The target was a type III secretion protein from Methylobacterium.

Target sequence: MPARTSGAGVAYSDGSTIGEALRALLGPEAGLDADGRVRLDFRGDVTLVLECPAGAEVAFLHAAVLRSDAAEHLRSALSWNLFGLPLPGAWLAFDAPERTILLCRTVPRRCDGGQLDTILAEHLGAVATLRERFAAASGEPEAAQPFASESYTFRL

Starting antibody Fv, with each chain numbered sequentially: VH: QVQLKQSGAELVRPGASVKLSCKASGYTSTSYYINWLKKRPGQGLEWIARILFSIEYLYYNENFKDKATLTAEKSSSNVYMQLSSLTSEDSAVYFCARIFNDKDNPSARYMGVWGTGTTVTVSS VL: DIVMTQSQKFMSTSGGDRVSITCKTSQNVDGYLAWFQQKPGQSPKLLIYSASKRYTGVSDRFTGSGSGTEFIFTISYAQSEDLADYFCHQTKTSLQTFGAGTKLELK

Modelled complex:
Amino acid sequence: MPARTSGAGVAYSDGSTIGEALRALLGPEAGLDADGRVRLDFRGDVTLVLECPAGAEVAFLHAAVLRSDAAEHLRSALSWNLFGLPLPGAWLAFDAPERTILLCRTVPRRCDGGQLDTILAEHLGAVATLRERFAAASGEPEAAQPFASESYTFRL
Amino acid sequence: QVQLKQSGAELVRPGASVKLSCKASGYTSTSYYINWLKKRPGQGLEWIARILFSIEYLYYNENFKDKATLTAEKSSSNVYMQLSSLTSEDSAVYFCARIFNDKDNPSARYMGVWGTGTTVTVSS
Amino acid sequence: DIVMTQSQKFMSTSGGDRVSITCKTSQNVDGYLAWFQQKPGQSPKLLIYSASKRYTGVSDRFTGSGSGTEFIFTISYAQSEDLADYFCHQTKTSLQTFGAGTKLELK
Repeated sequence: MPARTSGAGVAYSDGSTIGEALRALLGPEAGLDADGRVRLDFRGDVTLVLECPAGAEVAFLHAAVLRSDAAEHLRSALSWNLFGLPLPGAWLAFDAPERTILLCRTVPRRCDGGQLDTILAEHLGAVATLRERFAAASGEPEAAQPFASESYTFRL
Repeated sequence: QVQLKQSGAELVRPGASVKLSCKASGYTSTSYYINWLKKRPGQGLEWIARILFSIEYLYYNENFKDKATLTAEKSSSNVYMQLSSLTSEDSAVYFCARIFNDKDNPSARYMGVWGTGTTVTVSS
Repeated sequence: DIVMTQSQKFMSTSGGDRVSITCKTSQNVDGYLAWFQQKPGQSPKLLIYSASKRYTGVSDRFTGSGSGTEFIFTISYAQSEDLADYFCHQTKTSLQTFGAGTKLELK
């Protein structure tokens, strides 16, 4: 296993699994469960879920942004997917069984603890931003914005 | 060069709260743990809690989770521990300590850098 | 919880002798064990980590050994500056625990 110092940006390895990165970041008891998942609970009712599906080339990180199936919220989520997300390479998805809008991204199946720390920090920040956007948007439908504003979407 | 500066001694009344600080300096990375520990005379050290500064990931000793609350202030590089509902049992020296990882086994983590300690005295 | 037991509360030295302090753990800690020195009025100082590795700047007079549930800290040639409390610490579990300590005194 590649060496790691007390300074988190000092030693990176392209050979570490997500399980090894979790243990480096969170301690020797950390790891994926039998289904390849781990849940990390944070202050403010934020839970990050990291999943490593069997046979997939990447892992997935997701977190709830809003519990809703309202059409206006789903439209906002789709609209923001088109160039409006605060985290490049992420997307909003609807978890129909839980009636919940999730922020999702891919995670390399190999990363070290420092890389994982960065990935988690980026996702937490994006969740906070999107929760604020949904709260601010509750008074007006997304489709009511004037097209003359500097934001626009492609519509077919 | 990594240093942990702790706030000064506190004399407080029973039932009050106190907020202790620990400031990290000497490095630019935010990916580090700060641990808090309690030392009473004639007793061993007790581990209270830790916080991963970068993402504020918290873990508390169950015996302290109704007593201590950890927070971080990234603008000042401070970690705080608030102790609530103080009693004479809370009179102690409180240390903060920063983790380092064994480079040969990064899951092995140890307290290499310690603050100088903050004495809290709860008077009747 | 992993209970850390240092059966010797006090040990004496005449100076120049070999001193060994034991630490027993209630469960296997897989070598995730450290030894600390603390002098009166000072912060703890890390001496040994991962059971047997010396921390930066620590004299080679200090060694650690053992595995599983039994660990030994040894001072090969005790000096007056070594008069202190010594305690073990395990980091195998998320709940971290410490030994009560062994005080090294002048005989």

All structures and binding outcomes below came from prediction, not measurement.

Heavy-chain S29->R altered a CDR-H1 residue with no stable target contact. Judged against the parent sequence, it conferred greatly diminished predicted binding. The arginine found no partner either, and heavy-chain R109 stopped packing against target L26. These contacts did not explain so large a loss.

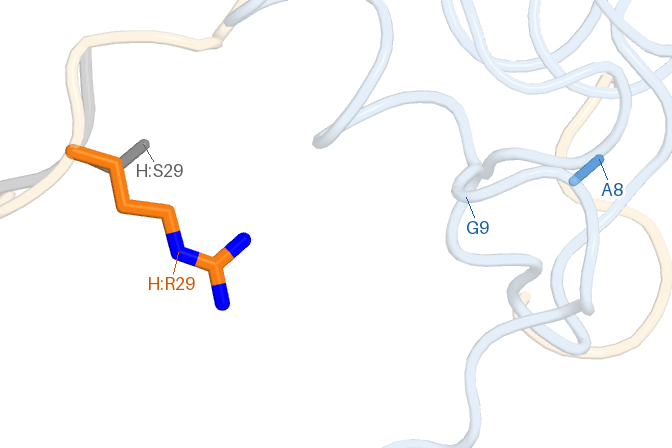
Heavy-chain S29->R near target A8 and G9, with the old side chain in gray, the new one in orange and target residues in blue. Here and below, any dashes link polar atoms that lie close in one sampled model; a bond that most other predictions lack is treated as absent in the text.

Heavy-chain S31->M removed a CDR-H1 hydroxyl that hydrogen-bonded to target D117. The predicted result was a major setback. The complex could not be modelled confidently, possibly because methionine was bulkier and offered the carboxylate no donor.

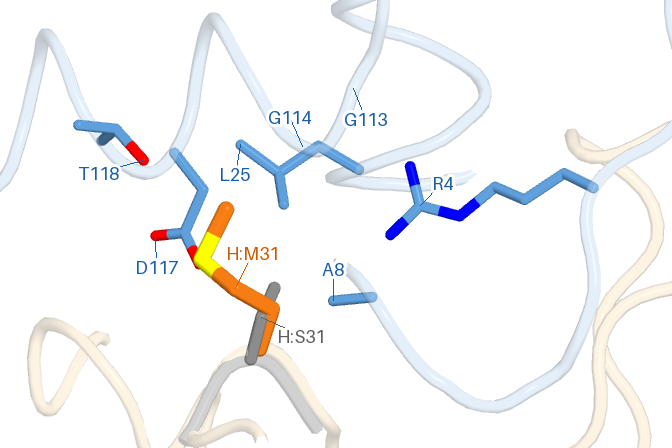
Heavy-chain S31->M, overlaid on the parent pose, near target L25, D117 and T118.

Heavy-chain K103->D + light-chain Y32->A changed a CDR-H3 lysine without lasting contacts and a CDR-L1 tyrosine lying against target P28. With this pair, the binder was predicted to bind far less tightly. No reliable pose emerged. Losing the ring against proline was a plausible cause, although the charge reversal could also have contributed.

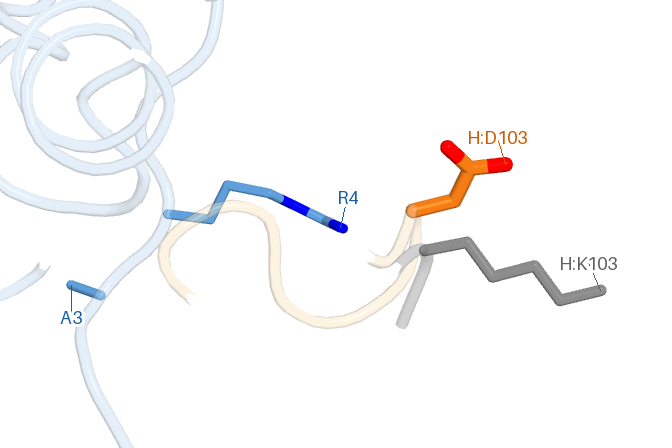
Heavy-chain K103->D near target A3 and R4.

Heavy-chain P106->M replaced a CDR-H3 proline resting on target A24. Predicted binding suffered severely. The binding mode became uncertain, perhaps because proline's ring had held the loop in shape.

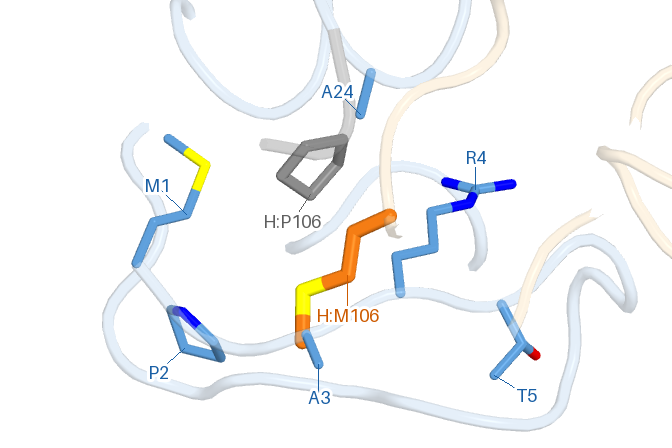
Heavy-chain P106->M, overlaid on the parent pose, near target R4, T5 and A24.

Light-chain T93->P changed a CDR-L3 residue packed against target E29. Relative to the parent sequence, it sharply diminished predicted binding. No dependable pose was found. Proline may have distorted the backbone next to light-chain S94, which hydrogen-bonded to the same glutamate.

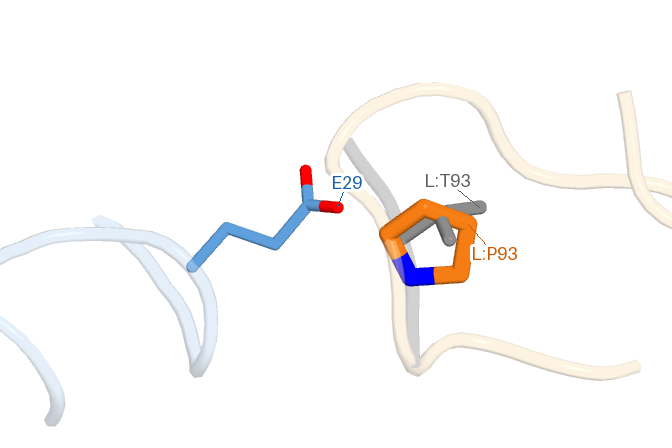
Light-chain T93->P, overlaid on the parent pose, beside target E29.

Heavy-chain L52->M exchanged the CDR-H2 leucine that packed against target L25. This was a large predicted setback. The variant could not be placed with confidence, suggesting that leucine's branched shape mattered as well as its hydrophobicity.

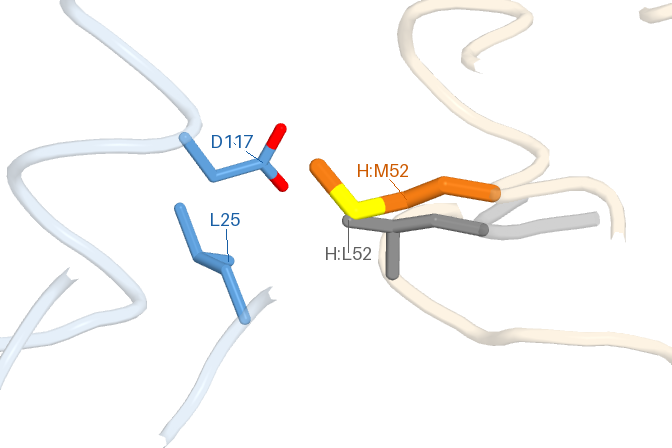
Heavy-chain L52->M near target L25 and D117.

Heavy-chain P106->V put a compact, branched residue in place of the proline on target A24. The binder was expected to bind much less tightly. As with methionine, the pose was unresolved, which pointed to a need for proline's backbone constraint more than for a particular size.

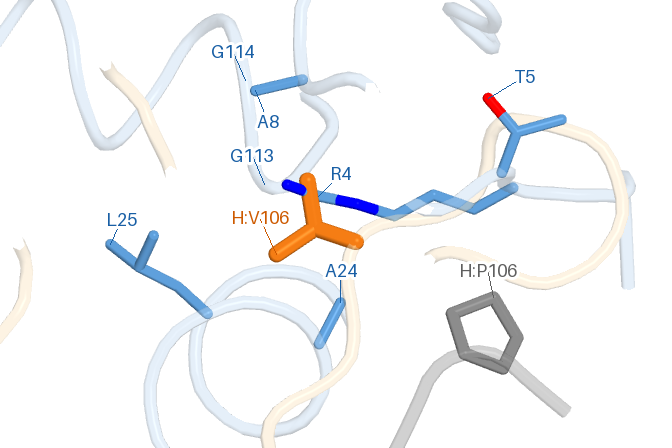
Heavy-chain P106->V, overlaid on the parent pose, near target A24 and L25.

Heavy-chain Y33->W + Y57->F changed two tyrosines. Y33, in CDR-H1, had hydrogen-bonded to the backbone of target L25, while Y57, in CDR-H2, had lain against target L26, L40 and F42. Predicted binding improved, and this variant became the parent sequence. W33 kept the hydrogen bond and added packing against L25 and L26, while F57 retained the tyrosine's partners. A larger ring at one site and a less polar ring at the other probably suited this hydrophobic surface, but their contributions were not separated.

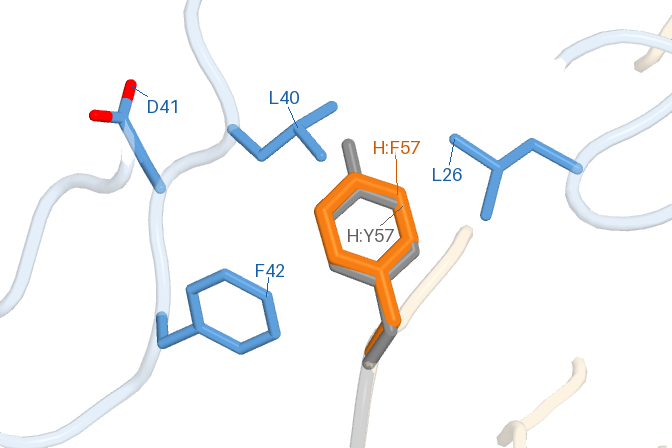
Heavy-chain Y57->F with target L26, L40, D41 and F42.

Heavy-chain S31->D + S107->N replaced the serine bonded to target D117 and a CDR-H3 serine touching target R23 and P28. Against the new parent sequence, the pair conferred much weaker predicted binding. D31 only grazed D117, and N107 only grazed P28. Heavy-chain N101 and P106 lost hold of target A24, and heavy-chain R109 lost its bond to the target L26 backbone. New contacts from heavy-chain R50 and Y59 to target E29 did not compensate. Repulsion between the aspartates and crowding by the asparagine were both possible causes.

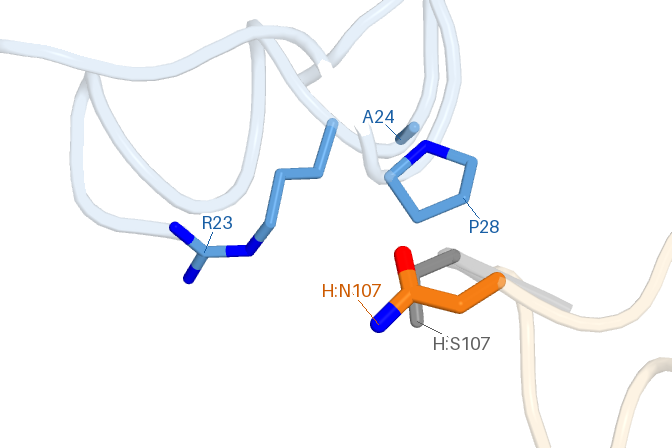
Heavy-chain S107->N near target R23, A24 and P28.

Heavy-chain E56->P removed a CDR-H2 glutamate that formed a salt bridge with target R43. The prediction was a severe setback. No trustworthy pose remained. Besides removing the charge, proline may have bent the loop between heavy-chain I55 and F57, both of which packed against the target.

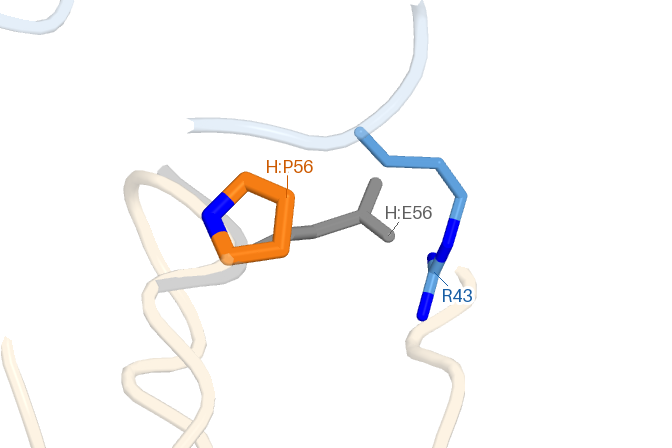
Heavy-chain E56->P, overlaid on the parent pose, beside target R43.

Heavy-chain L52->S + I55->V shortened the CDR-H2 residues that met target L25 and the target patch of F42, L120, A121 and L124, respectively. In the model, the binder bound far less tightly. V55 still reached its patch and heavy-chain F57 gained target L120, but S52 made no lasting contact. Heavy-chain R109 also left target G27, and light-chain S94 lost its bonds to target E29. Reduced hydrophobic packing may have let the interface shift.

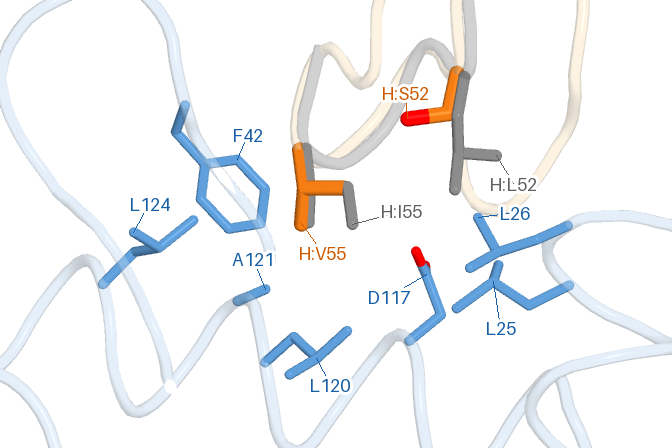
Heavy-chain L52->S + I55->V with target L25, F42, L120, A121 and L124.

Heavy-chain E56->Y + F57->M replaced the salt-bridge partner of target R43 and the ring against target L26, L40 and F42. Computed binding suffered heavily. M57 reached the same residues, but Y56 found no stable partner, and light-chain S94 again released target E29. The missing charge pair was a likely factor, though the lost ring may also have mattered.

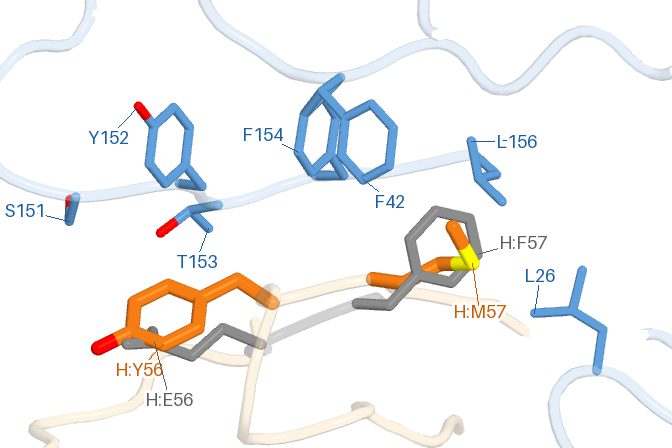
Heavy-chain E56->Y + F57->M near target L26, F42 and F154.

Light-chain S94->N changed the CDR-L3 serine that hydrogen-bonded to target E29 through both backbone and side chain. Compared with the parent sequence, it conferred improved predicted binding and was carried forward. N94 preserved this bonding and also packed against E29. The larger amide probably covered more of the glutamate while still acting as a donor.

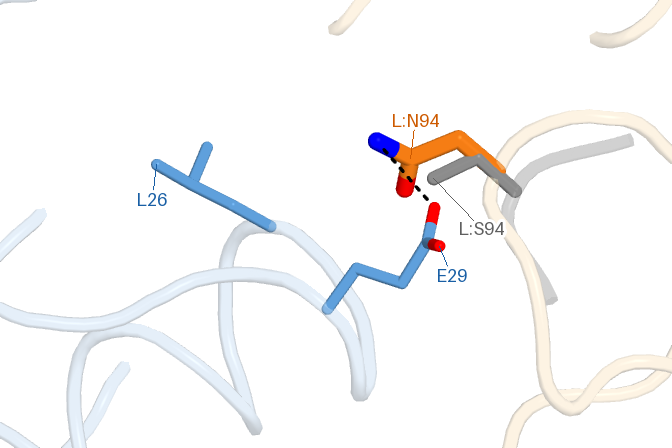
Light-chain S94->N with target L26 and E29.

Heavy-chain L52->Y + P106->R enlarged the residues touching target L25 and A24, respectively. The pair was a substantial predicted setback. Both contacts persisted, and Y52 added packing and a hydrogen bond to target D117, but heavy-chain framework L70 lost its backbone bond to target R43. The added bulk or the loss of proline's rigidity may have outweighed the new bond, as both positions had resisted earlier changes.

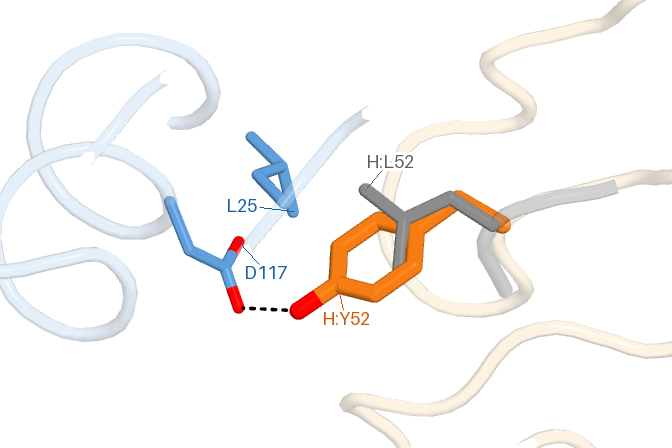
Heavy-chain L52->Y with target L25 and D117.

Heavy-chain S107->A removed the hydroxyl from the serine against target R23 and P28. The binder was predicted to bind about as tightly, and the parent sequence was kept. Alanine made the same contacts, suggesting that a small side chain sufficed here.

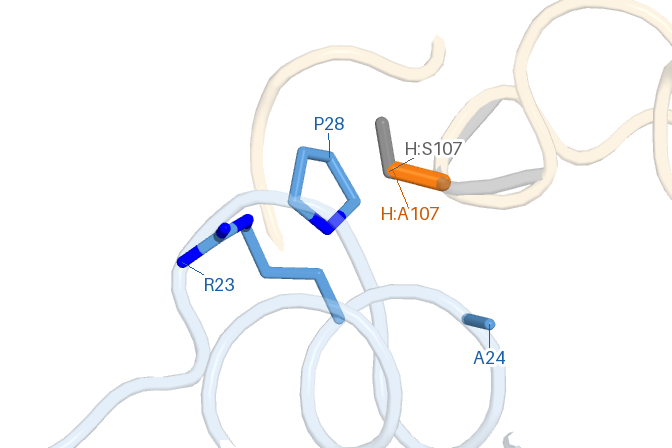
Heavy-chain S107->A with target R23, A24 and P28.

Heavy-chain L58->E + light-chain T93->K placed charges at a CDR-H2 site that just brushed target R43 and at the CDR-L3 site against target E29. Predicted binding was essentially unaffected, and neither mutation was retained. E58 formed a salt bridge with R43, and K93 formed one with E29 while still packing against it. However, heavy-chain E56 lost its own bridge to R43, so one glutamate apparently just replaced another. The lysine's bridge may have gained little over interactions with water.

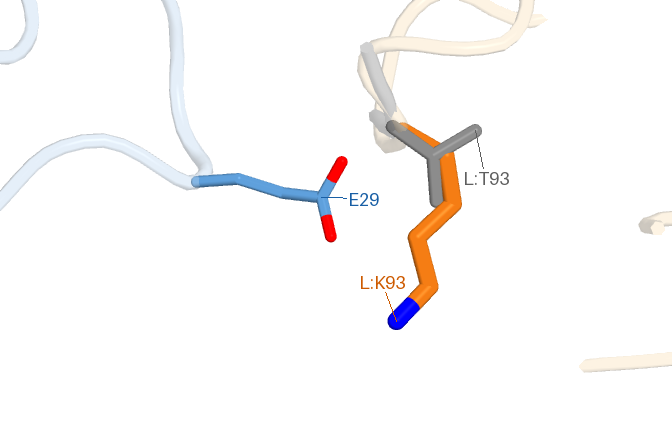
Light-chain T93->K beside target E29.

Heavy-chain R109->E + M111->L changed two CDR-H3 residues. R109 had hydrogen-bonded to the backbone of target L25 and L26 and packed against L26 and G27, whereas M111 had no stable target contact. Judged against the parent sequence, the pair improved predicted binding and was adopted. E109 only skimmed target L25 through P28, and L111 made no lasting contact. The contacts did not account for the gain, and neither mutation was tested alone.

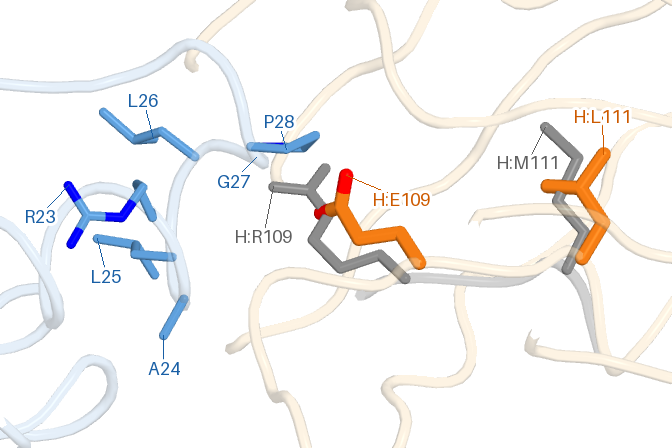
Heavy-chain R109->E + M111->L near target R23 through P28.

The best design carried heavy-chain Y33->W + Y57->F + R109->E + M111->L and light-chain S94->N. Its interface was modelled confidently, and its predicted binding was far better than that of the starting design.

Final sequence: VH: QVQLKQSGAELVRPGASVKLSCKASGYTSTSYWINWLKKRPGQGLEWIARILFSIEFLYYNENFKDKATLTAEKSSSNVYMQLSSLTSEDSAVYFCARIFNDKDNPSAEYLGVWGTGTTVTVSS VL: DIVMTQSQKFMSTSGGDRVSITCKTSQNVDGYLAWFQQKPGQSPKLLIYSASKRYTGVSDRFTGSGSGTEFIFTISYAQSEDLADYFCHQTKTNLQTFGAGTKLELK

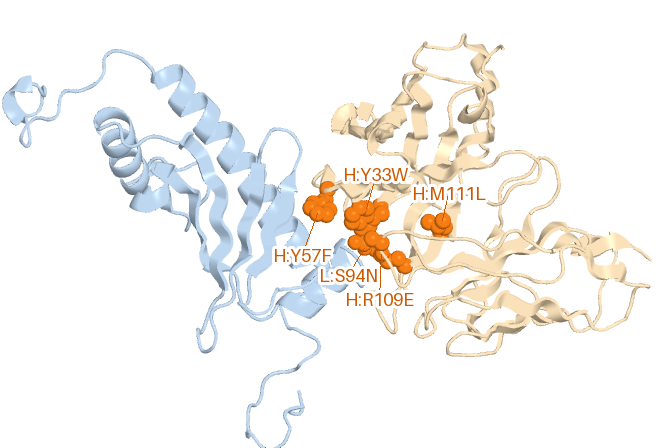
The final complex, with the target in pale blue, the binder in pale orange and side chains that differ from the start as orange spheres.

Overall, the predictions favored hydrophobic side chains over the target's nonpolar surface. Heavy-chain L52 packed against target L25, I55 against F42, L120, A121 and L124, and F57 against L26, L40 and F42. Heavy-chain W33 and Y59 combined packing on target L26 with hydrogen bonds to the target backbone. Target R23, A24 and P28 were best met by proline at heavy-chain 106, serine or alanine at heavy-chain 107, and the ring of light-chain Y32.

At the target's charged residues, the predictions favored small hydroxyl donors for D117 (heavy-chain S31 and S54), a glutamate for R43 (heavy-chain E56, supported by the L70 backbone), and an amide donor for E29 (light-chain N94, beside T93). They disfavored replacing heavy-chain S31, L52, E56 or P106, placing arginine at heavy-chain 29, and introducing proline at heavy-chain 56 or light-chain 93, although some of this evidence came from paired mutations. Additional salt bridges brought no net predicted benefit.